A nanobody against a UBA domain-containing protein

The nanobody covers a mostly helical surface of a UBA domain-containing protein from Candidatus Dojkabacteria. Acidic side chains run along one helix, and beside them lies a nonpolar patch that extends to a proline-containing loop. Structures and binding effects alike are predictions, made by evaluating modelled interfaces, and none is measured.

Target sequence, possibly one domain of the full protein: MDPKTEFESLKQELIDLGFTQEKLDELLLLGTEEILDIAITSLEQSEDDTALEELANMLQTPPTTQEEAAEKMNKVFTTAYGDNAETKKLELLNQYLKDTIEMTKKSKDLLDRYSQEDPTAIAAIQSNIDDPDAQKIQASLTE

Starting nanobody: QVQLQESGGGLVQAGGSLRLSCAASGNTFSRINMGWYRQAPGKEREFVAAIGWFGGTRYADSVKGRFTISRDNAKNTVYLQMNSLKPEDTAVYYCASGRNKYWGQGTQVTVSS

This is the structural model for those sequences.
Amino acid sequence: MDPKTEFESLKQELIDLGFTQEKLDELLLLGTEEILDIAITSLEQSEDDTALEELANMLQTPPTTQEEAAEKMNKVFTTAYGDNAETKKLELLNQYLKDTIEMTKKSKDLLDRYSQEDPTAIAAIQSNIDDPDAQKIQASLTE
Amino acid sequence: QVQLQESGGGLVQAGGSLRLSCAASGNTFSRINMGWYRQAPGKEREFVAAIGWFGGTRYADSVKGRFTISRDNAKNTVYLQMNSLKPEDTAVYYCASGRNKYWGQGTQVTVSS
Repeated sequence: MDPKTEFESLKQELIDLGFTQEKLDELLLLGTEEILDIAITSLEQSEDDTALEELANMLQTPPTTQEEAAEKMNKVFTTAYGDNAETKKLELLNQYLKDTIEMTKKSKDLLDRYSQEDPTAIAAIQSNIDDPDAQKIQASLTE
Repeated sequence: QVQLQESGGGLVQAGGSLRLSCAASGNTFSRINMGWYRQAPGKEREFVAAIGWFGGTRYADSVKGRFTISRDNAKNTVYLQMNSLKPEDTAVYYCASGRNKYWGQGTQVTVSS
């Protein structure tokens, strides 16, 4: 599947799962920051000190416009992935959306089974209620 | 390569406020995604808040609505404004950067009841 076509399909699936446009935009902002971190981690593992220094200098000042943000993002991805930069960026965003869809579906299933008094779902929620990571999962379940 | 220095911790009564600062030094893009974690005695370190390069913020549910993360790009500093503090917020607060590769020394926050 063409990565751009897949991207649009995944966004629509999130909307169908109940995401408002506002929440989808917030999710995409966070996804963009996540894939930037992934690309930078890949560069740090490459040990190309000259490329790392140039990018660090460029990124000291966060962007003030969406156009500047896209330009800086593209530079990071081109440096990290070369000719595959655009394809890699979409692949990483698509994976981020797929992970979100999977978690959303699991959260909805857990809440539905809890409301039907499924002992496994009740135990899972109750055993994790004071765990900070479990609290993140439960917050996802109520959204 | 990156050094993080927390400040602003202290003793405060329940319901009070504190503002933590994390000054980052070093010329590294690890400042892109910065955050706060905390560790109470006998507990594992837990996530508190994070802010990304594009301004996206995330919060632990236990602090959402009470804590605000922000950044001052000119000073290379990230802040955590903590309002309506509870005794449960008592912990050592750590600044983290670079997908948690770099950590500060921590600053103690104590909330008396």

Residues are numbered sequentially along each chain, not by an antibody scheme. At the start, the binder's F29 in CDR1 lies against target I40, E44, L52, L55, A56 and L59, while W53 and F54 in CDR2 cover the area around target L36 and P63. The binder's N33 forms a hydrogen bond with target D37, and R99 in CDR3 forms a salt bridge with target E34. All substitutions are in the binder. Each trial is built on and compared with the best design so far, called the reference, which at first is the starting nanobody.

Trial 1. F54E/R58E, both in CDR2, is expected to reduce affinity. In the reference, F54 rests against target T32, E33, L36, P63, A69 and M73, and its backbone forms a hydrogen bond with E33. R58 touches target L30 and sits near the like charge of target K136. The variant cannot be placed reliably, so its contacts are unknown. Glutamate at 58 could in principle relieve that repulsion, but glutamate at 54 would bring a charge into a largely nonpolar site beside an acid. The two effects cannot be separated, and neither substitution is kept.

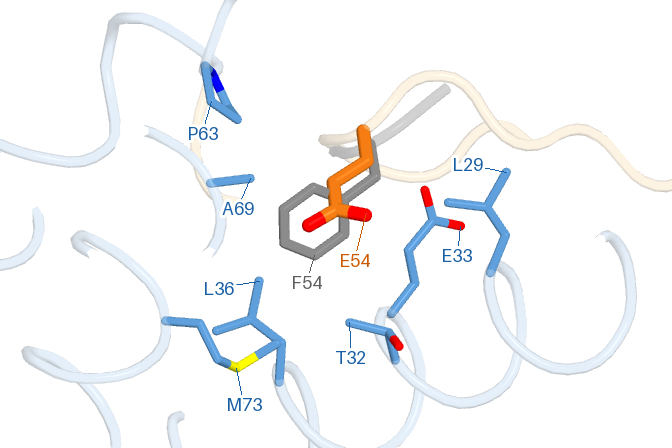
F54E, with the variant laid onto the earlier design's pose near target E33, L36, P63 and M73; close-ups show the old side chain in gray, the new one in orange and target residues in blue. Each close-up shows one of several predicted models, with close polar atoms joined by dashes; the text counts only contacts that most of the models share.

Trial 2. With G52E in CDR2, computed binding goes down. The reference's G52 only grazes target E33, and the glutamate variant has no dependable pose. Repulsion between neighbouring carboxylates is a plausible cause, so the result need not mean that the site lacks room. The reference stands.

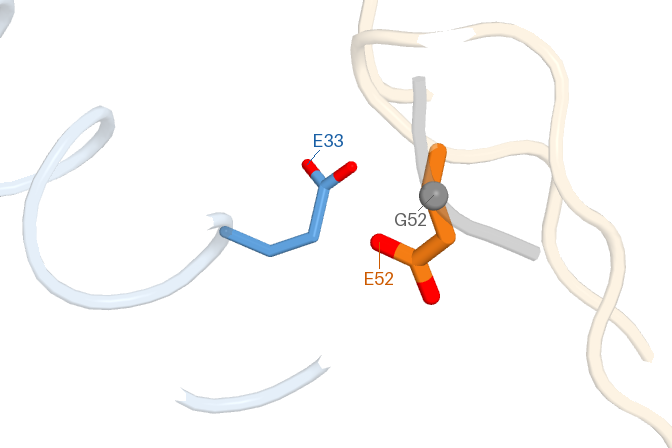
G52E beside target E33.

Trial 3. I32L/G56K makes the nanobody less likely to bind, by the model. I32 in CDR1 touches target L36, and G56 in CDR2 makes a backbone hydrogen bond to target E33. No convincing arrangement emerges for the variant. Lysine might seem suited to an acidic neighbour, but it may disturb the loop that presents this bond, and leucine branches differently from isoleucine. Either could be responsible, and both are dropped.

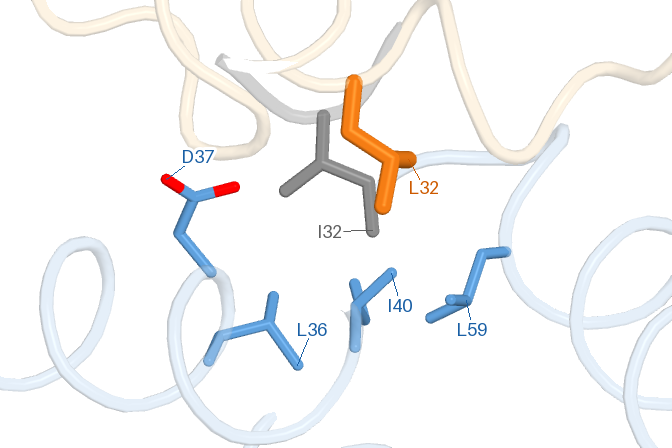
I32L with target L36, D37, I40 and L59.

Trial 4. F54K on its own is expected to reduce affinity. The phenyl ring that lay among target L36, P63, A69 and M73 becomes a flexible, charged chain, and the model no longer settles on a pose. Although target E33 is close, the opposite charge does not appear to compensate. This isolated change suggests that position 54 depends on nonpolar bulk, and F54 stays.

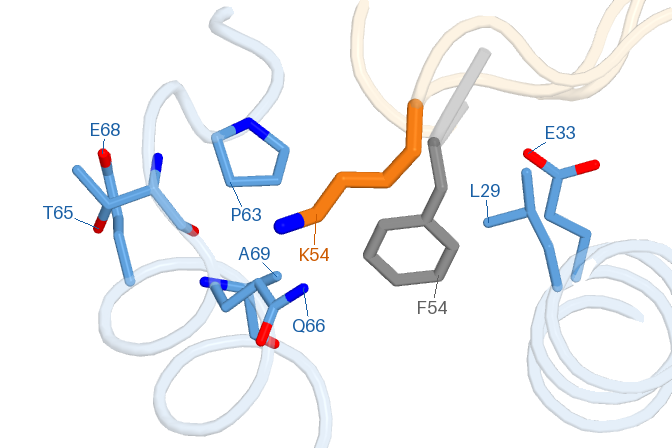
F54K, with the variant laid onto the earlier design's pose, near target L29, E33, P63 and A69.

Trial 5. Computed binding goes down with G52H/F54T. Histidine adds a polar ring where glycine only brushed target E33, and threonine is too short to span the surface that F54 covers between target T32 and M73. The placement of the variant is uncertain. Loss of the phenyl ring would fit the earlier results at 54, but histidine's share is unknown. The pair is discarded.

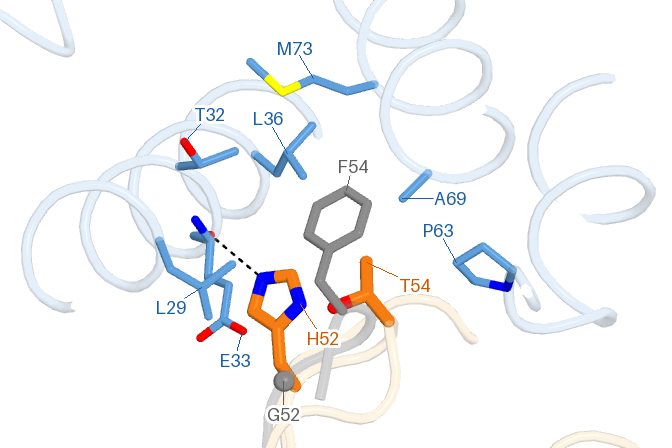
F54T and G52H with target T32, E33, L36, P63, A69 and M73.

Trial 6. I32V leaves computed binding about level. Valine keeps isoleucine's contact with target L36 and also meets target I40, while the binder's N33 gains a hydrogen bond to the backbone of target E33. A slightly smaller side chain with the same branching seems to serve equally well. The added contacts bring no clear advantage, so the reference keeps I32.

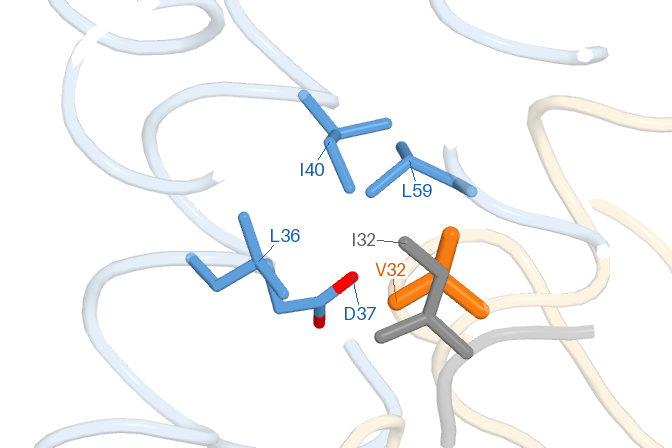
I32V with target L36, D37, I40 and L59.

Trial 7. The I32Y/R99Y variant is less likely to bind, by the model. In the reference, I32 meets target L36, and R99 pairs with target E34 while lying against D37. The variant yields no trustworthy pose. Tyrosine cannot form the salt bridge at 99 and may be too bulky at 32, but the trial does not distinguish these explanations. Neither is carried forward.

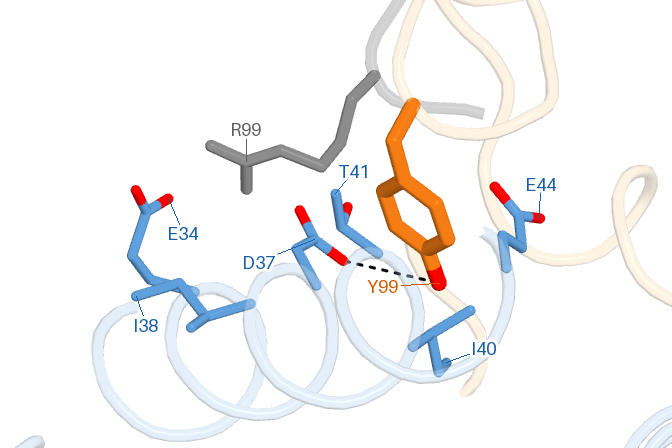
R99Y near target E34, D37, I38 and T41.

Trial 8. G98R in CDR3 is expected to enhance affinity. Neither the glycine nor the new arginine holds a consistent contact with the target here. Elsewhere, the binder's T28 gains contact with target L59, N33 stops resting against target D37, and R99 loses its salt bridge to target E34. These changes do not readily explain the gain. Extra positive charge facing an acidic surface may help, as may a change in loop shape. The G98R design becomes the reference.

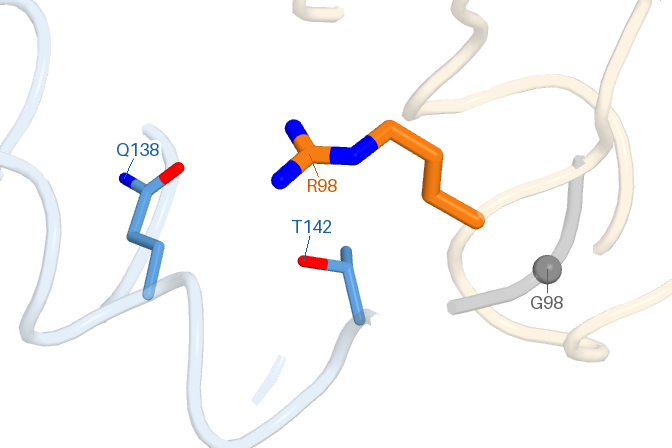
G98R, with the old binder laid onto the new pose, near target Q138 and T142.

Trial 9. With R98S, computed binding goes down. R98 has no persistent partner in the reference, yet the serine variant cannot be positioned with confidence. Arginine now outperforms both glycine and serine, which suggests that its charge or reach matters more than simply replacing a flexible glycine. R98 is retained.

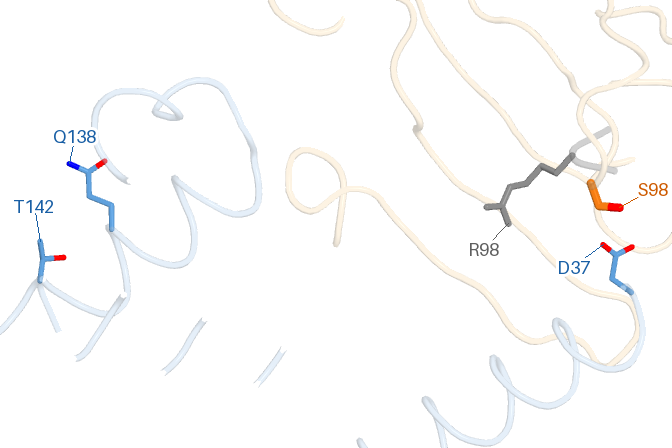
R98S with target D37, Q138 and T142.

Trial 10. By the model, G52Q makes binding less likely. Glutamine lies against target E33, which glycine hardly reached, and the nanobody shifts. The binder's R98 now touches target D37, but T28 loses target L59 and G56 loses its backbone hydrogen bond to E33. The new contact may not repay what is displaced. Since glutamine is neutral, charge repulsion cannot be the only way to lose ground at 52. The reference is unchanged.

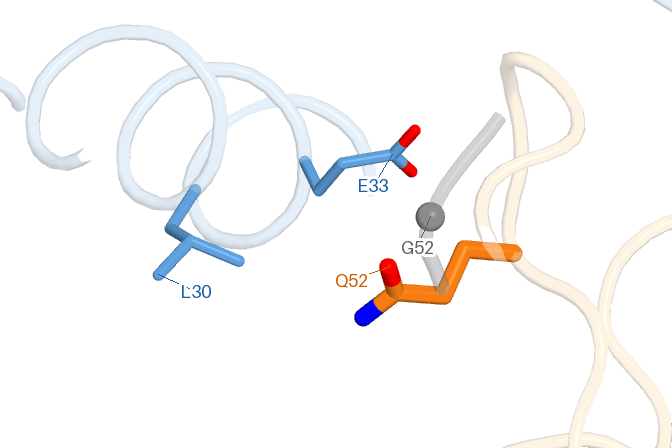
G52Q beside target L30 and E33.

Trial 11. I32W/G55Y is expected to reduce affinity. In the current reference, I32 makes only glancing contact with target L36, I40 and L59, and G55 in CDR2 forms a backbone hydrogen bond with target E33. With both rings added, no reliable pose is found. Crowding at either site or distortion of the CDR2 turn could account for this, and both substitutions are set aside.

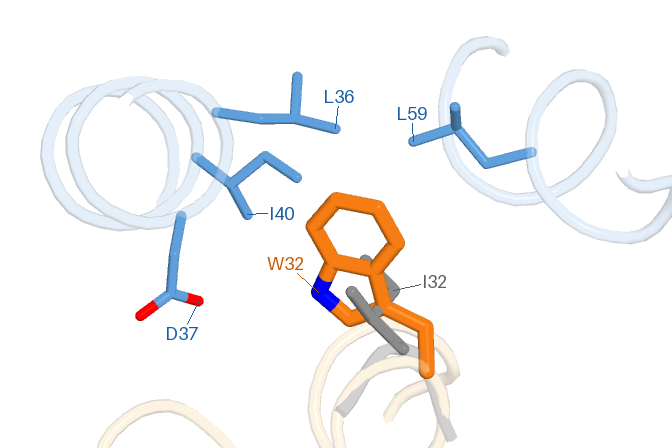
I32W with target L36, D37, I40 and L59.

Trial 12. With W53Y/R58L, computed binding goes up sharply. Like tryptophan, Y53 rests on target L36 and L59 and forms hydrogen bonds with E33 and the backbone of L59. It trades contacts with target Q60 and P62 for P63 and K72, and adds a hydrogen bond to the backbone of target T61. L58 keeps the contact that arginine had with target L30 and also reaches target P132 and K136. The pose moves, and the binder's I32 settles against target L36. A smaller ring with a hydroxyl may fit the edge of the target's loop better, and leucine may suit L30 without placing a positive charge near K136. Neither can be credited alone, and both enter the reference.

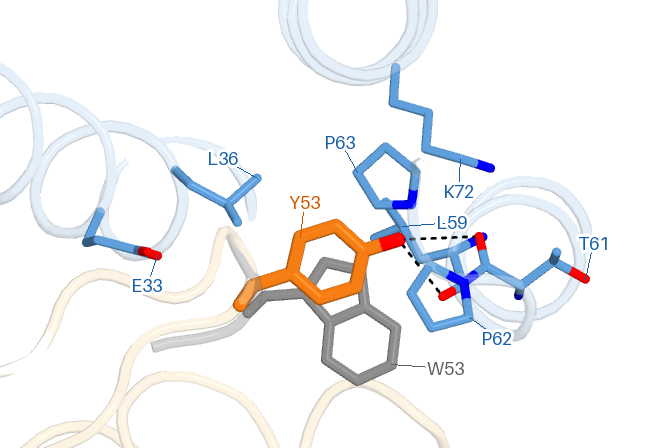
W53Y with target E33, L36, L59, T61, P62, P63 and K72.

Trial 13. G52F/G56T makes the nanobody more likely to bind, by the model. F52 lies against target L30 and E33, where glycine made little contact. T56 touches the same residues, preserves the backbone hydrogen bond to E33 and adds a further hydrogen bond to it, as the pose shifts again. The phenyl ring plausibly covers L30 and the nonpolar stem of E33, while threonine offers a hydroxyl to the carboxylate. Position 52 can therefore hold a large residue, and the earlier ones may have been too polar, although the surrounding binder has also changed. The pair is kept, with the individual contributions unresolved.

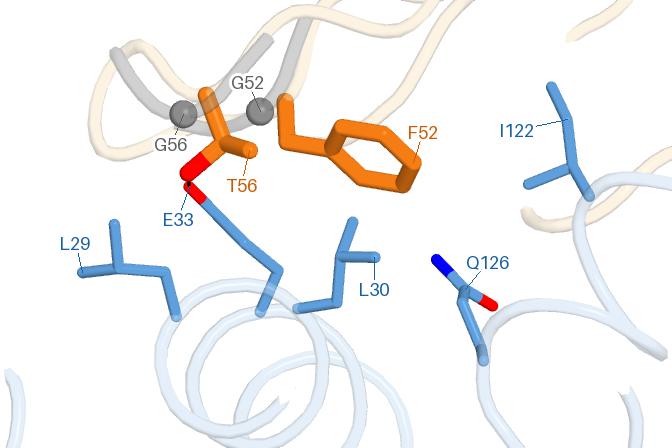
G56T and G52F with target L29, L30, E33, I122 and Q126.

Trial 14. R98N is expected to reduce affinity greatly. In the present reference, R98 forms salt bridges with target D37 and E44 and a hydrogen bond with target T41. The shorter, neutral asparagine scarcely reaches D37 and E44. The nanobody moves, and its I32 loses contact with target D37 and I40. The binder's R99 picks up a salt bridge to D37, which evidently does not make up the difference. A long, positive side chain appears important here, consistent with the glycine and serine results, and R98 stays.

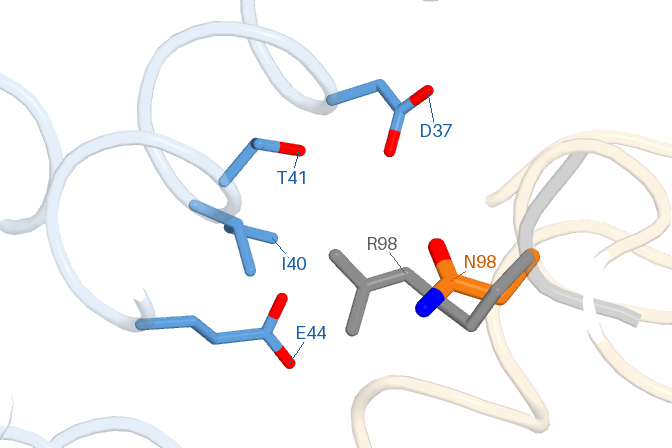
R98N with target D37, I40, T41 and E44.

Trial 15. Computed binding is essentially unchanged by G55S. Serine, like glycine in this reference, only skims target E33. In a shifted pose, the binder's F47 meets target Q138, and F52 and L58 meet target I137. Meanwhile, the binder's T28 loses its hydrogen bond to the backbone of target A56, and I32 leaves target D37 and I40. The gains and losses may roughly cancel, and G55 remains.

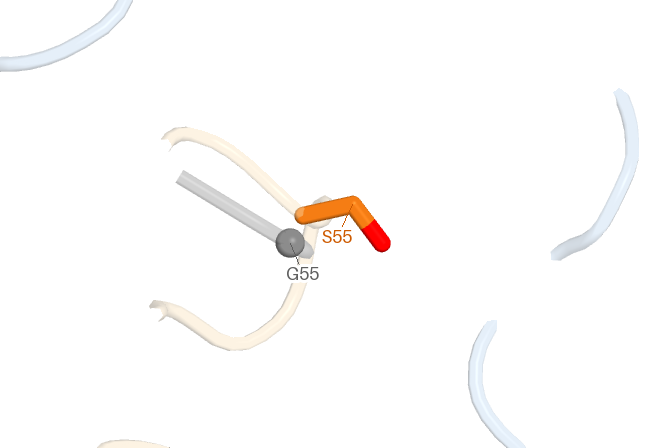
G55S, with no target residue close enough to be drawn.

The best design overall is the one from trial 13, carrying G52F/W53Y/G56T/R58L/G98R. It is predicted to bind far better than the starting nanobody, and its interface is modelled with confidence.

Final nanobody: QVQLQESGGGLVQAGGSLRLSCAASGNTFSRINMGWYRQAPGKEREFVAAIFYFGTTLYADSVKGRFTISRDNAKNTVYLQMNSLKPEDTAVYYCASRRNKYWGQGTQVTVSS

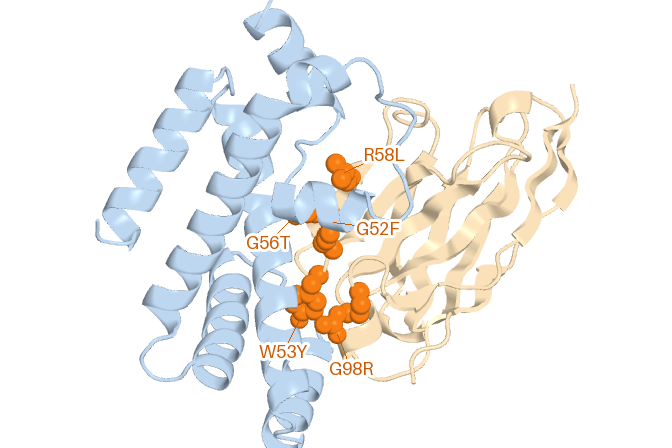
The whole final complex, with the target in pale blue, the binder in pale orange and side chains that differ from the start as orange spheres.

The predictions favor a binder that covers the target's nonpolar patch with aromatic rings and meets its acidic helix with arginines and hydrogen bond donors. The binder's F54 covers target L36, P63, A69 and M73. Y53 lies beside it, over target L59, P62 and P63, with a hydrogen bond to the L59 backbone. F29, never varied, covers target I40, L52, L55 and L59, with T28 alongside at target A56. The clearest charge preference is for arginine at binder position 98, reaching target D37, T41 and E44. The binder's R99 and N33 add bonds to target E34 and D37, respectively, though neither is tested alone.

Around target L30 and E33, the predictions favor F52 with T56 and intact hydrogen bonds from the CDR2 backbone to E33. Uncharged L58 is favored together with Y53, although it holds no steady contact in the final interface. Isoleucine or valine suits binder position 32, and glycine or serine suits 55. The substitutions to avoid, by the model, are lysine at 54, glutamate or glutamine at 52, and short neutral residues at 98. Other polar residues at 54, large rings at 32 or 55, and lysine at 56 also look unfavorable, but that evidence comes only from paired substitutions.